# A minibinder against a Panacea domain

The surface this binder covers is built from helices, loops and a short stretch of strand, with several tyrosines lying among charged and polar side chains. It belongs to an antitoxin SocA-like Panacea domain-containing protein from Cyanophyceae. Every structure and every effect on binding described here is a computer prediction, not a measurement.

The target: MSHQPNIKRISEVIALILRLMGGYIFAKTKLVKIVYLLDVIQARQGNKNFSTAIYKSYYYGPYSDDIDDAINLLTDFGYVEIGQESRFDGNTYYTFTLKDTPCFGELSQKEKNDISQDISQFRDIKLKQILEVVYSTKEYDNTQFGEEVKL

The starting binder, 92 residues long: NDDEEESDGLFDDEFEEVIEQLAKFMASQEGEFDFDTEELQNMGREFIRKNFPSYSEKQVEDVVSVFKVYSKTGAFKSFRREILAEKAAANQ

A model of the two together, with the target as the first chain:
């Protein structure tokens, strides 16, 4: 059976991660990599395709258009607000604020508990450390540039 | 210590750009490739300083640290192989 992304399920995963992180994430890359690490952890426990996102290899690690689509769903429906902050160094940074929690029915209570347990270890880790962990996963390491990361 | 270095995700958009440009630059280096060597790390630092002059030394070191891990992955090795093959074909 072919694997197809379930954007509503990915949206619930993202929203729950945001809630567990205090309702706010300063960087999109950190959010994307946390979803990837969740999928890796769950796949290693036998729960393949946990979020259903499909990842490809790139310069700054795995990326997924499905996560972008889920973020768009969340912002279009008002669950998440994307902001921009300018700093004194002249750079503009994207921010993600949880405004409301979607209830699409895609995650069971057990799955929500699994996410909470898996994410707790990443709550206080900085982007640099997240990226180093992501690059070090065998799933990414075994993937050629531009190819799909097999979880 | 500098409070700026504690900001998470502060350079998200530029971080992706610097990693991409650094990867392309380093992939094009011919010969034995080992980014653990001081020679190649210094080459990377100078590239970042030249092309991203607003970066602090802490930011330069963070990029080098992340790239050190990336350079050991199959993704970078396969990318480098393709870049070097393209250079060889172009020189024929």
């Amino acid at each position: 059976m072919s694997h197809q992304p379930n954007i509503k399920r990915i949206s619930e995963v993202i929203a729950l991660i945001l809630r567990l992180m205090g309702g706010y994430i300063f960087a999109k890359t950190k959010l994307v990599k946390i979803v990837y690490l969740l999928d890796v952890i769950q796949a290693r426990q036998g729960n393949k395709n946990f979020s259903t996102a499909i990842y490809k290899s790139y310069y700054y690690g795995p990326y997924s258009d499905d996560i972008d689509d889920a973020i768009n769903l969340l912002t279009d429906f008002g669950y998440v607000e994307i902001g921009q902050e300018s700093r004194f160094d002249g750079n503009t940074y994207y921010t993600f604020t949880l405004k409301d929690t979607p209830c699409f029915g895609e995650l069971s209570q057990k799955e929500k508990n699994d996410i909470s347990q898996d994410i707790s270890q990443f709550r206080d880790i900085k982007l640099k450390q997240i990226l180093e962990v992501v690059y070090s996963t065998k799933e990414y390491d075994n993937t050629q540039f531009g190819e799909e990361v097999k979880l | 210590n500098d409070d700026e270095e504690e900001s998470d995700g502060l350079f998200d958009d530029e971080f992706e750009e610097v990693i991409e440009q650094l990867a392309k630059f380093m992939a094009s280096q011919e010969g034995e490739f080992d980014f653990d060597t001081e020679e190649l790390q210094n080459m990377g630092r100078e590239f970042i300083r030249k092309n991203f002059p607003s970066y602090s030394e802490k930011q330069v070191e963070d990029v080098v640290s992340v790239f050190k891990v990336y350079s050991k992955t199959g993704a970078f090795k396969s990318f480098r192989r393709e870049i070097l093959a393209e250079k060889a074909a172009a020189n024929q």

Each design makes substitutions in the running best, initially the starting binder, and is judged against it.

## Helix 2 and the neighbouring contacts

Consider F15L/E20M/G74S. In binder helix 2, Phe15 rests on target Leu131 and Glu20 on target Tyr59, while in helix 5 the backbone of Gly74 hydrogen-bonds to target Asp141. For binding, is this an upgrade or a downgrade?

Result: A predicted downgrade. Leu15 meets target Tyr60 instead of Leu131, and Met20 stays on Tyr59. Ser74 adds contact with Asp141, but binder Tyr70 and Ala75 lose target Tyr140. The lost packing may outweigh the polar gain.

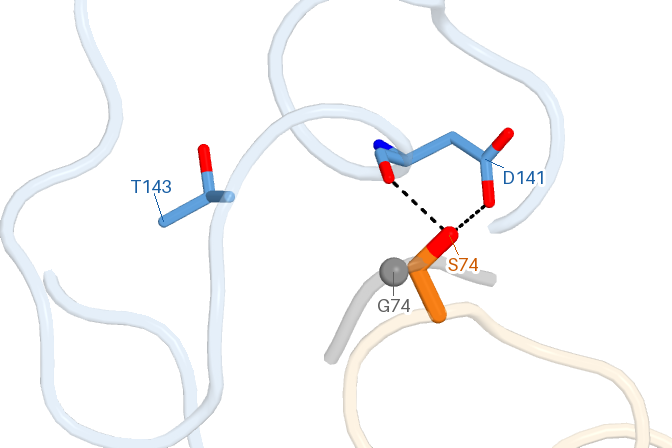
G74S beside target Asp141 and Thr143, with the old side chain gray, the new one orange and target residues blue. Only one of the repeated predictions is pictured each time, with dashes for its possible hydrogen bonds; the text counts only contacts that most of the models share.

Binder Glu6 has no steady partner, Glu16 lies against target Tyr60, and Ser78 touches target Gln144 while hydrogen-bonding to the backbone of Phe145. How would E6D/E16F/S78H change the interaction?

Result: It would weaken it greatly, by prediction. Asp6 remains free, His78 keeps the serine's contacts, and Phe16 reaches target Thr29 as well as Tyr60. These contacts do not explain the loss.

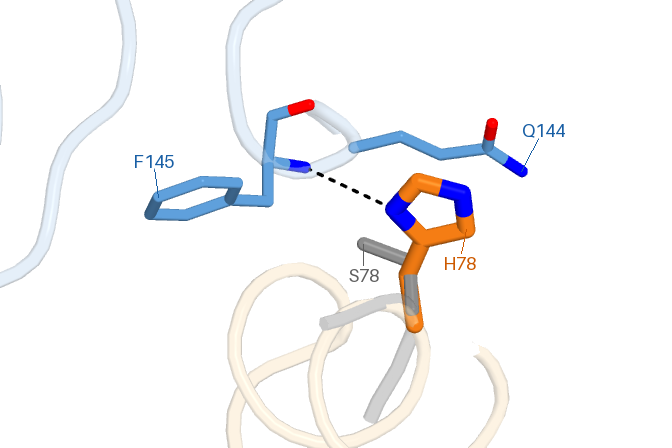
S78H beside target Gln144 and Phe145.

Take Glu16 again, on target Tyr60, together with Ser65 of binder helix 4, which hydrogen-bonds to target Glu132. May I ask whether E16R/S65T is bad news for binding?

Result: Yes, very bad news in the prediction. The binder cannot be placed reliably, so there are no new contacts to read. Charge reversal at position 16 is a plausible cause, though the threonine could share the blame.

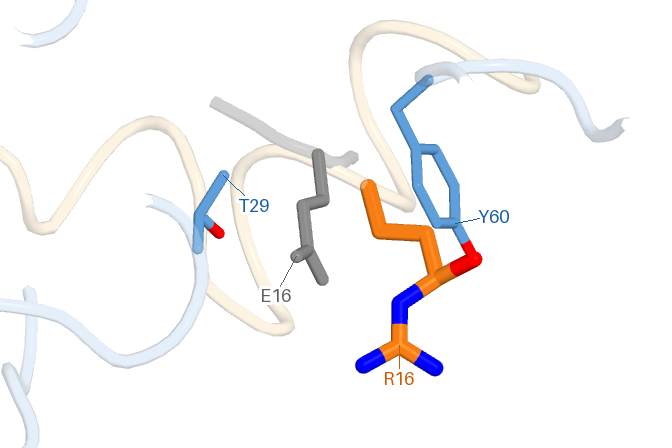
E16R with target Thr29 and Tyr60.

Asp8 in binder helix 1 leans on target Lys126, Glu16 on target Tyr60, and Val69 in helix 4 on target Glu132 and Tyr135. Would you keep D8Y/E16I/V69G or drop it?

Result: Drop it; predicted binding suffers. Ile16 retains Tyr60, but Tyr8 only grazes target Ala27 and Leu127, and Gly69 hardly reaches Tyr135. The binder shifts, its Phe11 gaining contacts while its Phe15 and Asp62 leave target Leu131 and Lys128. Glycine removes a packing side chain and tends to loosen helices, which may contribute.

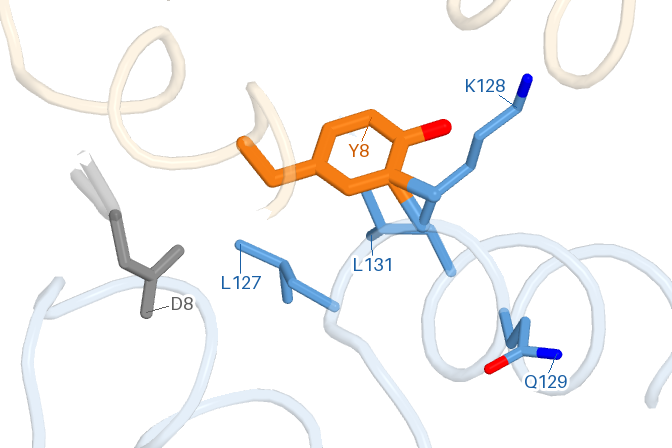
D8Y near target Leu127, Lys128, Gln129 and Leu131, with the old binder laid onto the new pose.

## The binder's loops and the start of helix 5

Now look at two binder loop residues: Glu5, with no lasting contact, and Asp13, which sits against target Tyr94. Is E5I/D13N an upgrade or a downgrade?

Result: A predicted upgrade, and the new running best. Ile5 lies against target Arg87, and Asn13 brushes target Asn91, Thr92 and Tyr93. Binder Glu4 gains target Lys126, and binder Phe11 gains target Leu127 and Lys128. The broader packing may explain the gain, but neither substitution is tested alone.

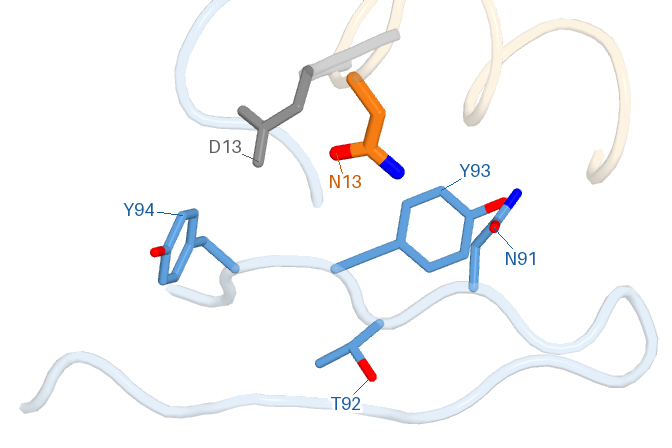
D13N beside target Asn91, Thr92, Tyr93 and Tyr94.

I5E/T73S/A75P removes that isoleucine from target Arg87. It also replaces Thr73, a loop residue touching target Tyr135 and Tyr140, and Ala75, which touches Tyr140 and shares a backbone hydrogen bond with target Thr143. How would the interaction change?

Result: It is predicted to strengthen, and this becomes the running best. Glu5 is free again and Ser73 keeps only Tyr140. Pro75 gives up the hydrogen bond but nestles among target Ser57, Tyr140, Asp141 and Thr143, and binder Asp62 gains a salt bridge to target Lys128. Proline often suits a helix's first turn, so its ring may both steady helix 5 and fill space against the target.

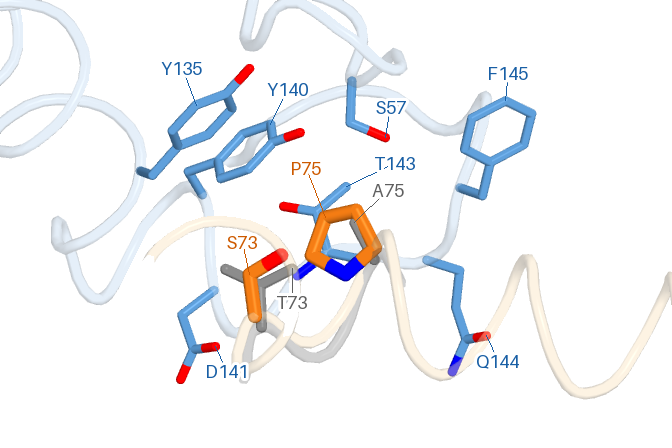
A75P and T73S with target Ser57, Tyr135, Tyr140, Asp141 and Thr143.

The running best now carries D13N/T73S/A75P. Its Glu6 just reaches target Lys126, and Ala23, in helix 2, just reaches target Tyr59. Is E6L/A23S bad news, would you say?

Result: Yes, it is bad news for predicted binding. Leu6 skims target Asp89, and Ser23 sits more fully against Tyr59. Perhaps a hydroxyl is costly to shield from water beside that ring, but the two substitutions cannot be separated here.

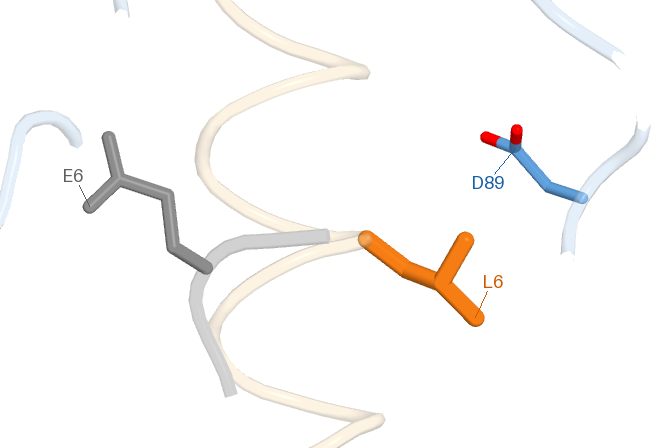
E6L near target Asp89, with the old binder laid onto the new pose.

Stay with Glu6, lightly touching target Lys126, and add Glu14, a binder loop residue in equally faint contact with target Asn91. Would you keep E6W/E14Q or drop it?

Result: Drop it; computed binding suffers badly. Trp6 settles against target Arg87 and Phe88, Gln14 still grazes Asn91, and binder Ser73 loses target Tyr140. Both substitutions remove negative charge, which might matter, but the contacts give no clear reason for so large a fall.

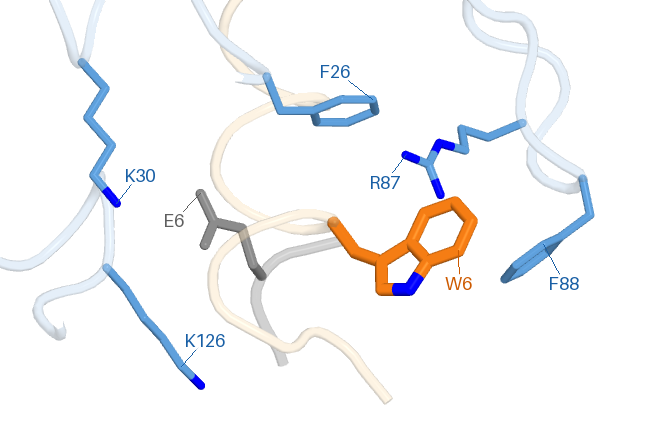
E6W with target Phe26, Lys30, Arg87, Phe88 and Lys126.

## Helix 1 and the aromatic contacts

Binder Phe11 brushes target Leu127, and Phe15 lies on target Tyr60 and Leu131. Between them, Asp12 touches target Ala27 and hydrogen-bonds to the backbone of Lys28 and Thr29 and to the Thr29 side chain. Is F11Y/D12K/F15Y an upgrade or a downgrade?

Result: A large predicted downgrade. The binder moves, with Tyr11 on target Tyr93, Tyr15 keeping only Leu131, and Lys12 holding nothing steadily. A carboxylate can accept hydrogen bonds from backbone amides and a lysine side chain cannot, so losing Asp12 is a likely cause.

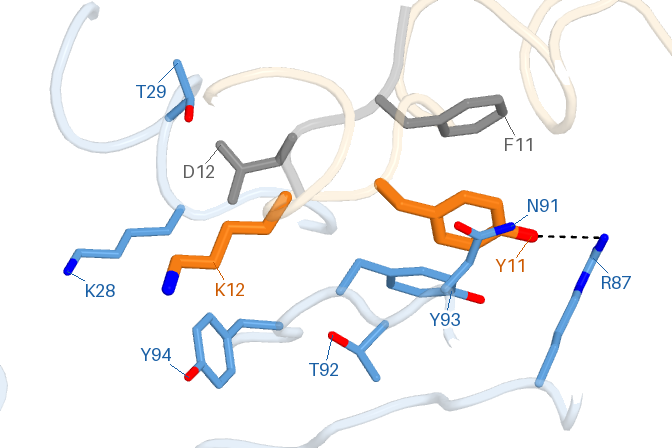
F11Y and D12K with target Lys28, Thr29, Arg87 and Tyr93.

Binder Glu6 grazes target Lys126, Leu10 in helix 1 has no steady partner, and Phe79 in helix 5 rests against target Tyr59 and Phe145. How would E6L/L10E/F79L change the interaction?

Result: It would strengthen it in the model, and all three substitutions join the running best. Leu6 and Leu79 keep their predecessors' partners, while Glu10 reaches target Tyr93. Binder Asp8 gains a salt bridge to target Lys30 and Phe11 regains target Leu131, although Asn13, Phe15 and Ile19 shed some contacts. A better seated helix 1 may be responsible. Since E6L also appears in a losing design, it is not decisive by itself.

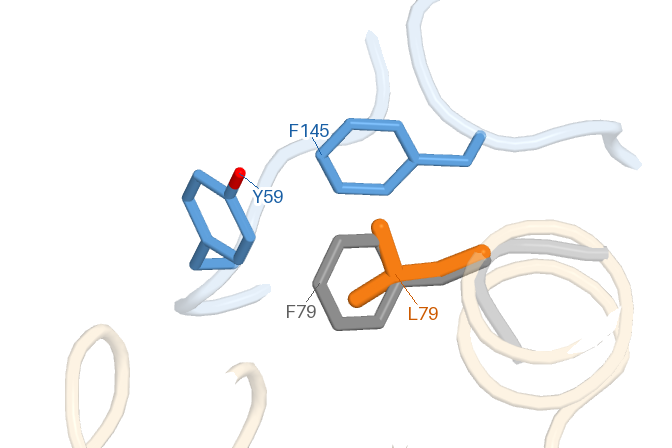
F79L beside target Tyr59 and Phe145.

## Helices 4 and 5

Binder Phe15 now rests on target Leu131, Val63 in helix 4 makes no steady target contact, and Gly74 holds target Asp141 through its backbone. May I ask whether F15Y/V63A/G74T is bad news?

Result: No, neither good nor bad by prediction, so the running best stands. Tyr15 adds a hydrogen bond to target Tyr135, Thr74 engages Asp141 with its side chain, and Ala63 stays clear of the target. These gains may be offset by losses: binder Tyr70 gives up its bond to the backbone of target Tyr59, Ser73 leaves target Tyr140, and Pro75 leaves Asp141.

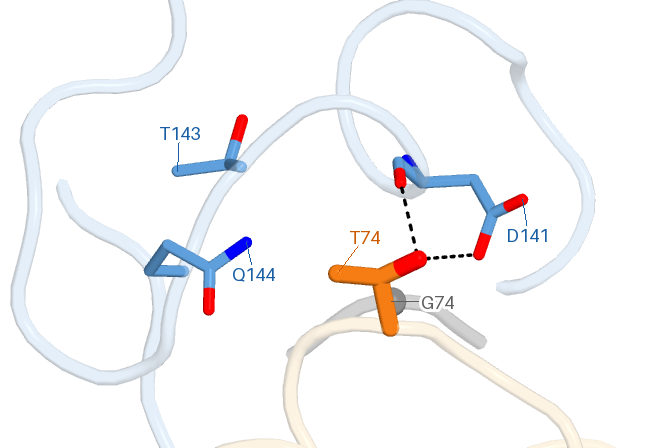
G74T beside target Asp141, Thr143 and Gln144.

Binder Asn13 sits on target Asn91 and Tyr93, and Val69 on target Glu132. Ser78 touches target Gln144 and bonds to the Phe145 backbone. Would you keep N13S/V69Y/S78T or drop it?

Result: Drop it; modelled binding suffers. Ser13 retains only Tyr93, Tyr69 adds target Tyr135, and Thr78 preserves the serine's contacts. Binder Arg81 loses its hydrogen bond to Gln144. The lost polar contacts may count for more than the added aromatic one.

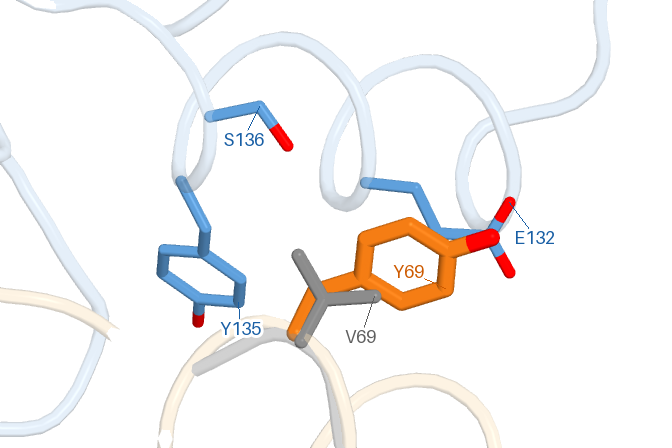
V69Y with target Glu132, Tyr135 and Ser136.

Next comes A23S/E38P/G74T. Ala23 skims target Tyr59, Glu38 sits in binder helix 3 without a steady target partner, and Gly74 bonds to target Asp141. An upgrade or a downgrade?

Result: A steep predicted downgrade. Ser23 and Thr74 press against Tyr59 and Asp141, and Pro38 remains off the interface. Amid other rearrangements, binder Asp12 trades target Ala27 and Thr29 for Tyr93. Proline may disturb helix 3 and so affect the interface from a distance.

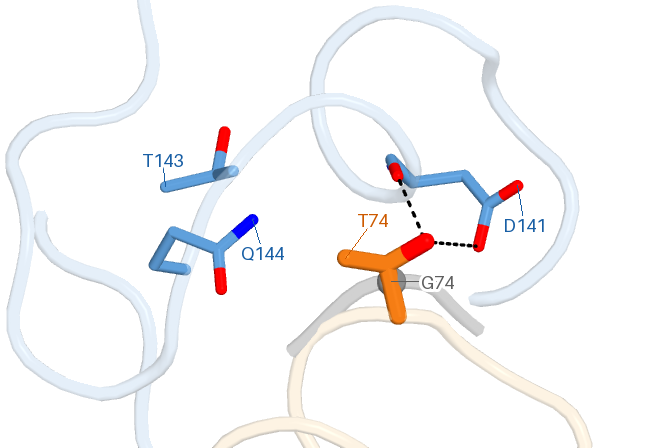
G74T with target Asp141, Thr143 and Gln144.

Suppose Ala23, by target Tyr59, and Gly74, on target Asp141, change along with Glu82, a helix 5 residue in faint contact with target Phe145. How would A23S/G74T/E82K affect the interaction?

Result: It is expected to weaken it. Ser23 and Thr74 behave as before, and Lys82 hydrogen-bonds to the Phe145 backbone. Other contacts appear, but binder Asp12 loses target Leu127, Asn13 loses target Asn91, and Tyr70 loses its bond to target Tyr59. The gains apparently do not cover the cost.

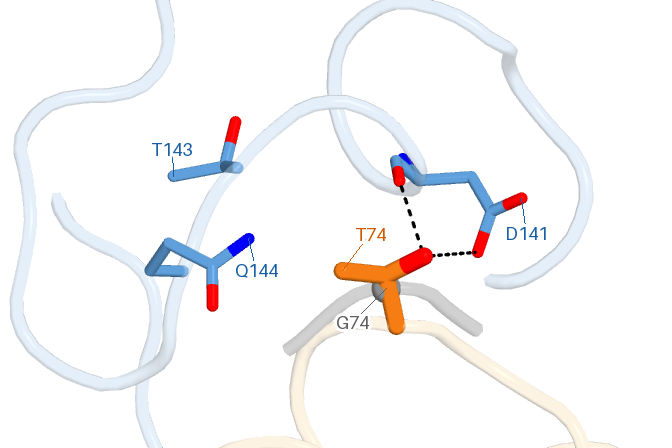
G74T near target Asp141, Thr143 and Gln144.

## Around target Thr29 and Lys128

Binder Asp12 touches target Ala27 and Leu127 and hydrogen-bonds to Thr29. Glu20 lies on target Tyr59, and Asp62 on target Lys128. If you don't mind my asking, is D12E/E20R/D62E bad news?

Result: Yes, the prediction is bad news. Glu12 keeps Ala27 and Thr29 but not Leu127, Arg20 stays on Tyr59, and Glu62 forms a salt bridge with Lys128. The longer acid at position 12 may fit less well, or the charge reversal at 20 may hurt; the contacts do not settle it.

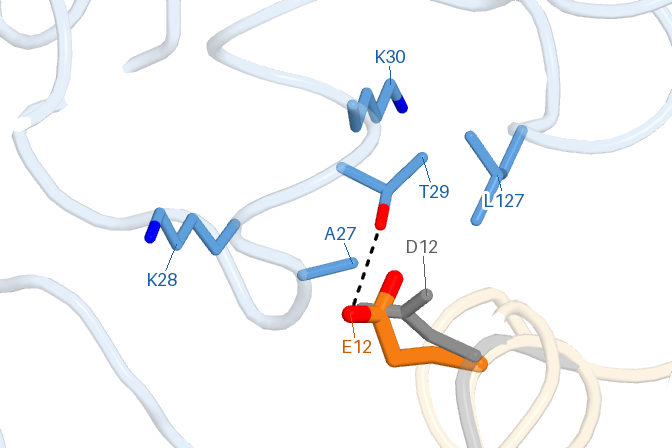
D12E with target Ala27, Lys28, Thr29, Lys30 and Leu127.

Binder Glu5 brushes target Lys126 and Gln129, Leu6 also brushes Lys126, and Val66 in helix 4 sits against target Lys128 and Tyr135. Would you keep E5D/L6D/V66A or drop it?

Result: Drop it; predicted binding falls sharply. Both aspartates graze Lys126, but Ala66 has no steady contact, and binder Asp12 leaves target Ala27 and Thr29 for Asn91 and Tyr93. Alanine is probably too short to replace valine here, though the loop substitutions could also contribute.

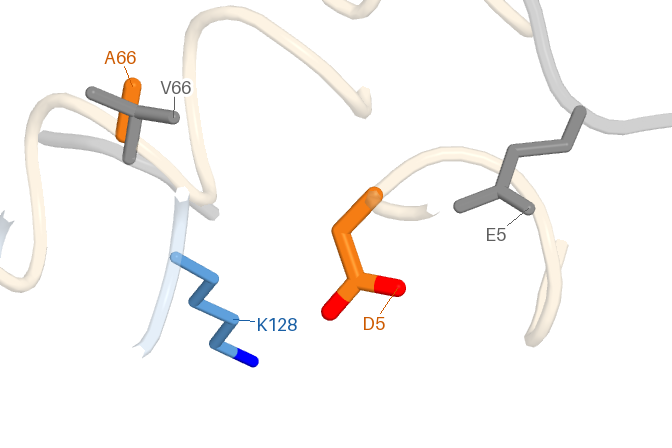
V66A and E5D with target Lys128, the old binder laid onto the new pose.

## Helix 2 and target Asp141

Return to binder Phe15, on target Leu131, and Gly74, bonded to target Asp141. With Val63 left in place, is F15Y/G74T an upgrade or a downgrade?

Result: A predicted downgrade. Tyr15 touches target Thr29 and Leu131 and bonds to Tyr135, while Thr74 lies against Asp141 and binder Pro75 loses it. The threonine may crowd its neighbour out. The same pair breaks even when V63A accompanies it, suggesting that Ala63 compensates indirectly, perhaps within the binder's fold.

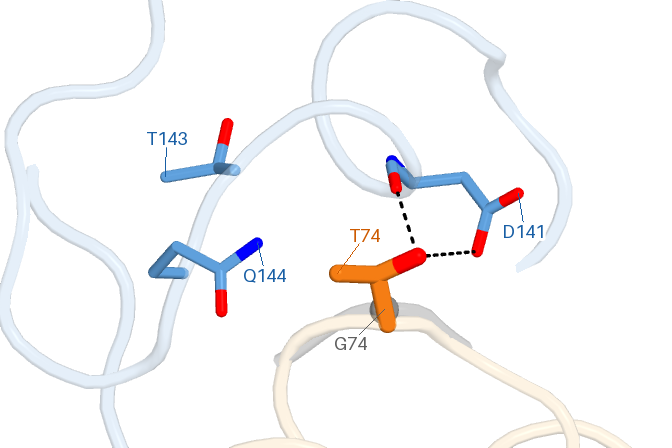
G74T alongside target Asp141, Thr143 and Gln144.

Binder Ala23 lightly touches target Tyr59, and Gly74 holds target Asp141 by its backbone. How would A23S/G74T, with nothing added, change the interaction?

Result: It would weaken it, as computed. Ser23 and Thr74 sit against those same partners, while binder Asp12 again exchanges target Ala27 and Thr29 for Tyr93, a possible cause. Comparing the designs that share this pair suggests that E82K makes little difference and that E38P deepens the loss.

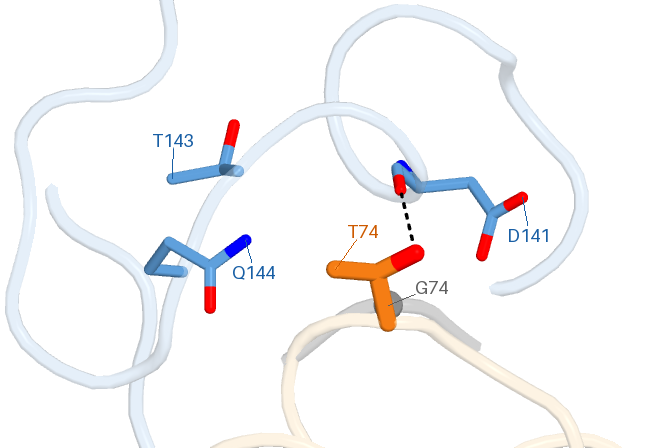
G74T and target residues Asp141, Thr143 and Gln144.

## The whole interface

The best design overall carries E6L/L10E/D13N/T73S/A75P/F79L. Its predicted binding is far better than the starting binder's, and its interface is modelled with confidence.

Its sequence: NDDEELSDGEFDNEFEEVIEQLAKFMASQEGEFDFDTEELQNMGREFIRKNFPSYSEKQVEDVVSVFKVYSKSGPFKSLRREILAEKAAANQ

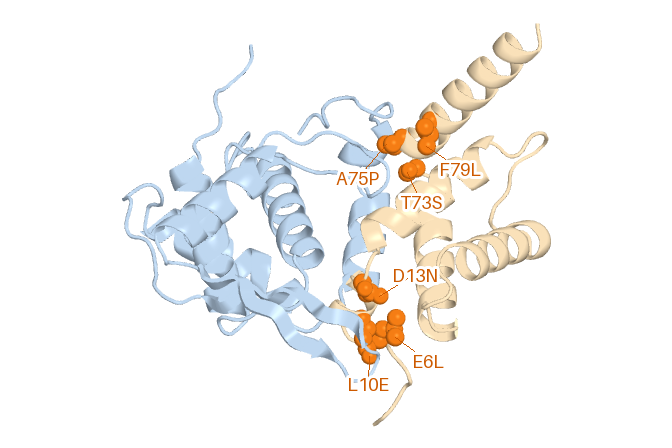
The whole final complex, with the target pale blue, the binder pale orange and side chains that differ from the start as orange spheres.

So what does this target want? The substitutions come in groups, so preferences at single positions are inferences. In and just after binder helix 1, the predictions favor acids around a hydrophobic ring: Asp8 paired with target Lys30, Glu10 on target Tyr93, Asp12 hydrogen-bonded to target Thr29, and Phe11 against target Leu127, Lys128 and Leu131. A neutral Asn13 follows, by target Asn91 and Tyr93.

In helices 2 and 4, they favor keeping Phe15 on target Leu131, Glu16 on target Tyr60, Val66 on target Lys128 and Tyr135, and Val69 on target Glu132. Binder Tyr70, never varied, spans target Tyr59, Tyr135 and Tyr140. Around helix 5, they favor the compact run of Ser73, Gly74 and Pro75 against target Tyr140 and Asp141, with Ser78 bonded to the backbone of target Phe145 and leucine sufficient at position 79.

The predictions give reason to avoid positive charge at binder positions 12 and 16, smaller residues at 66 and 69, serine at 23, serine or threonine at 74, and proline at 38. They also show that an added contact need not be a gain, especially when existing packing or the bond from binder Asp12 to target Thr29 is lost along the way.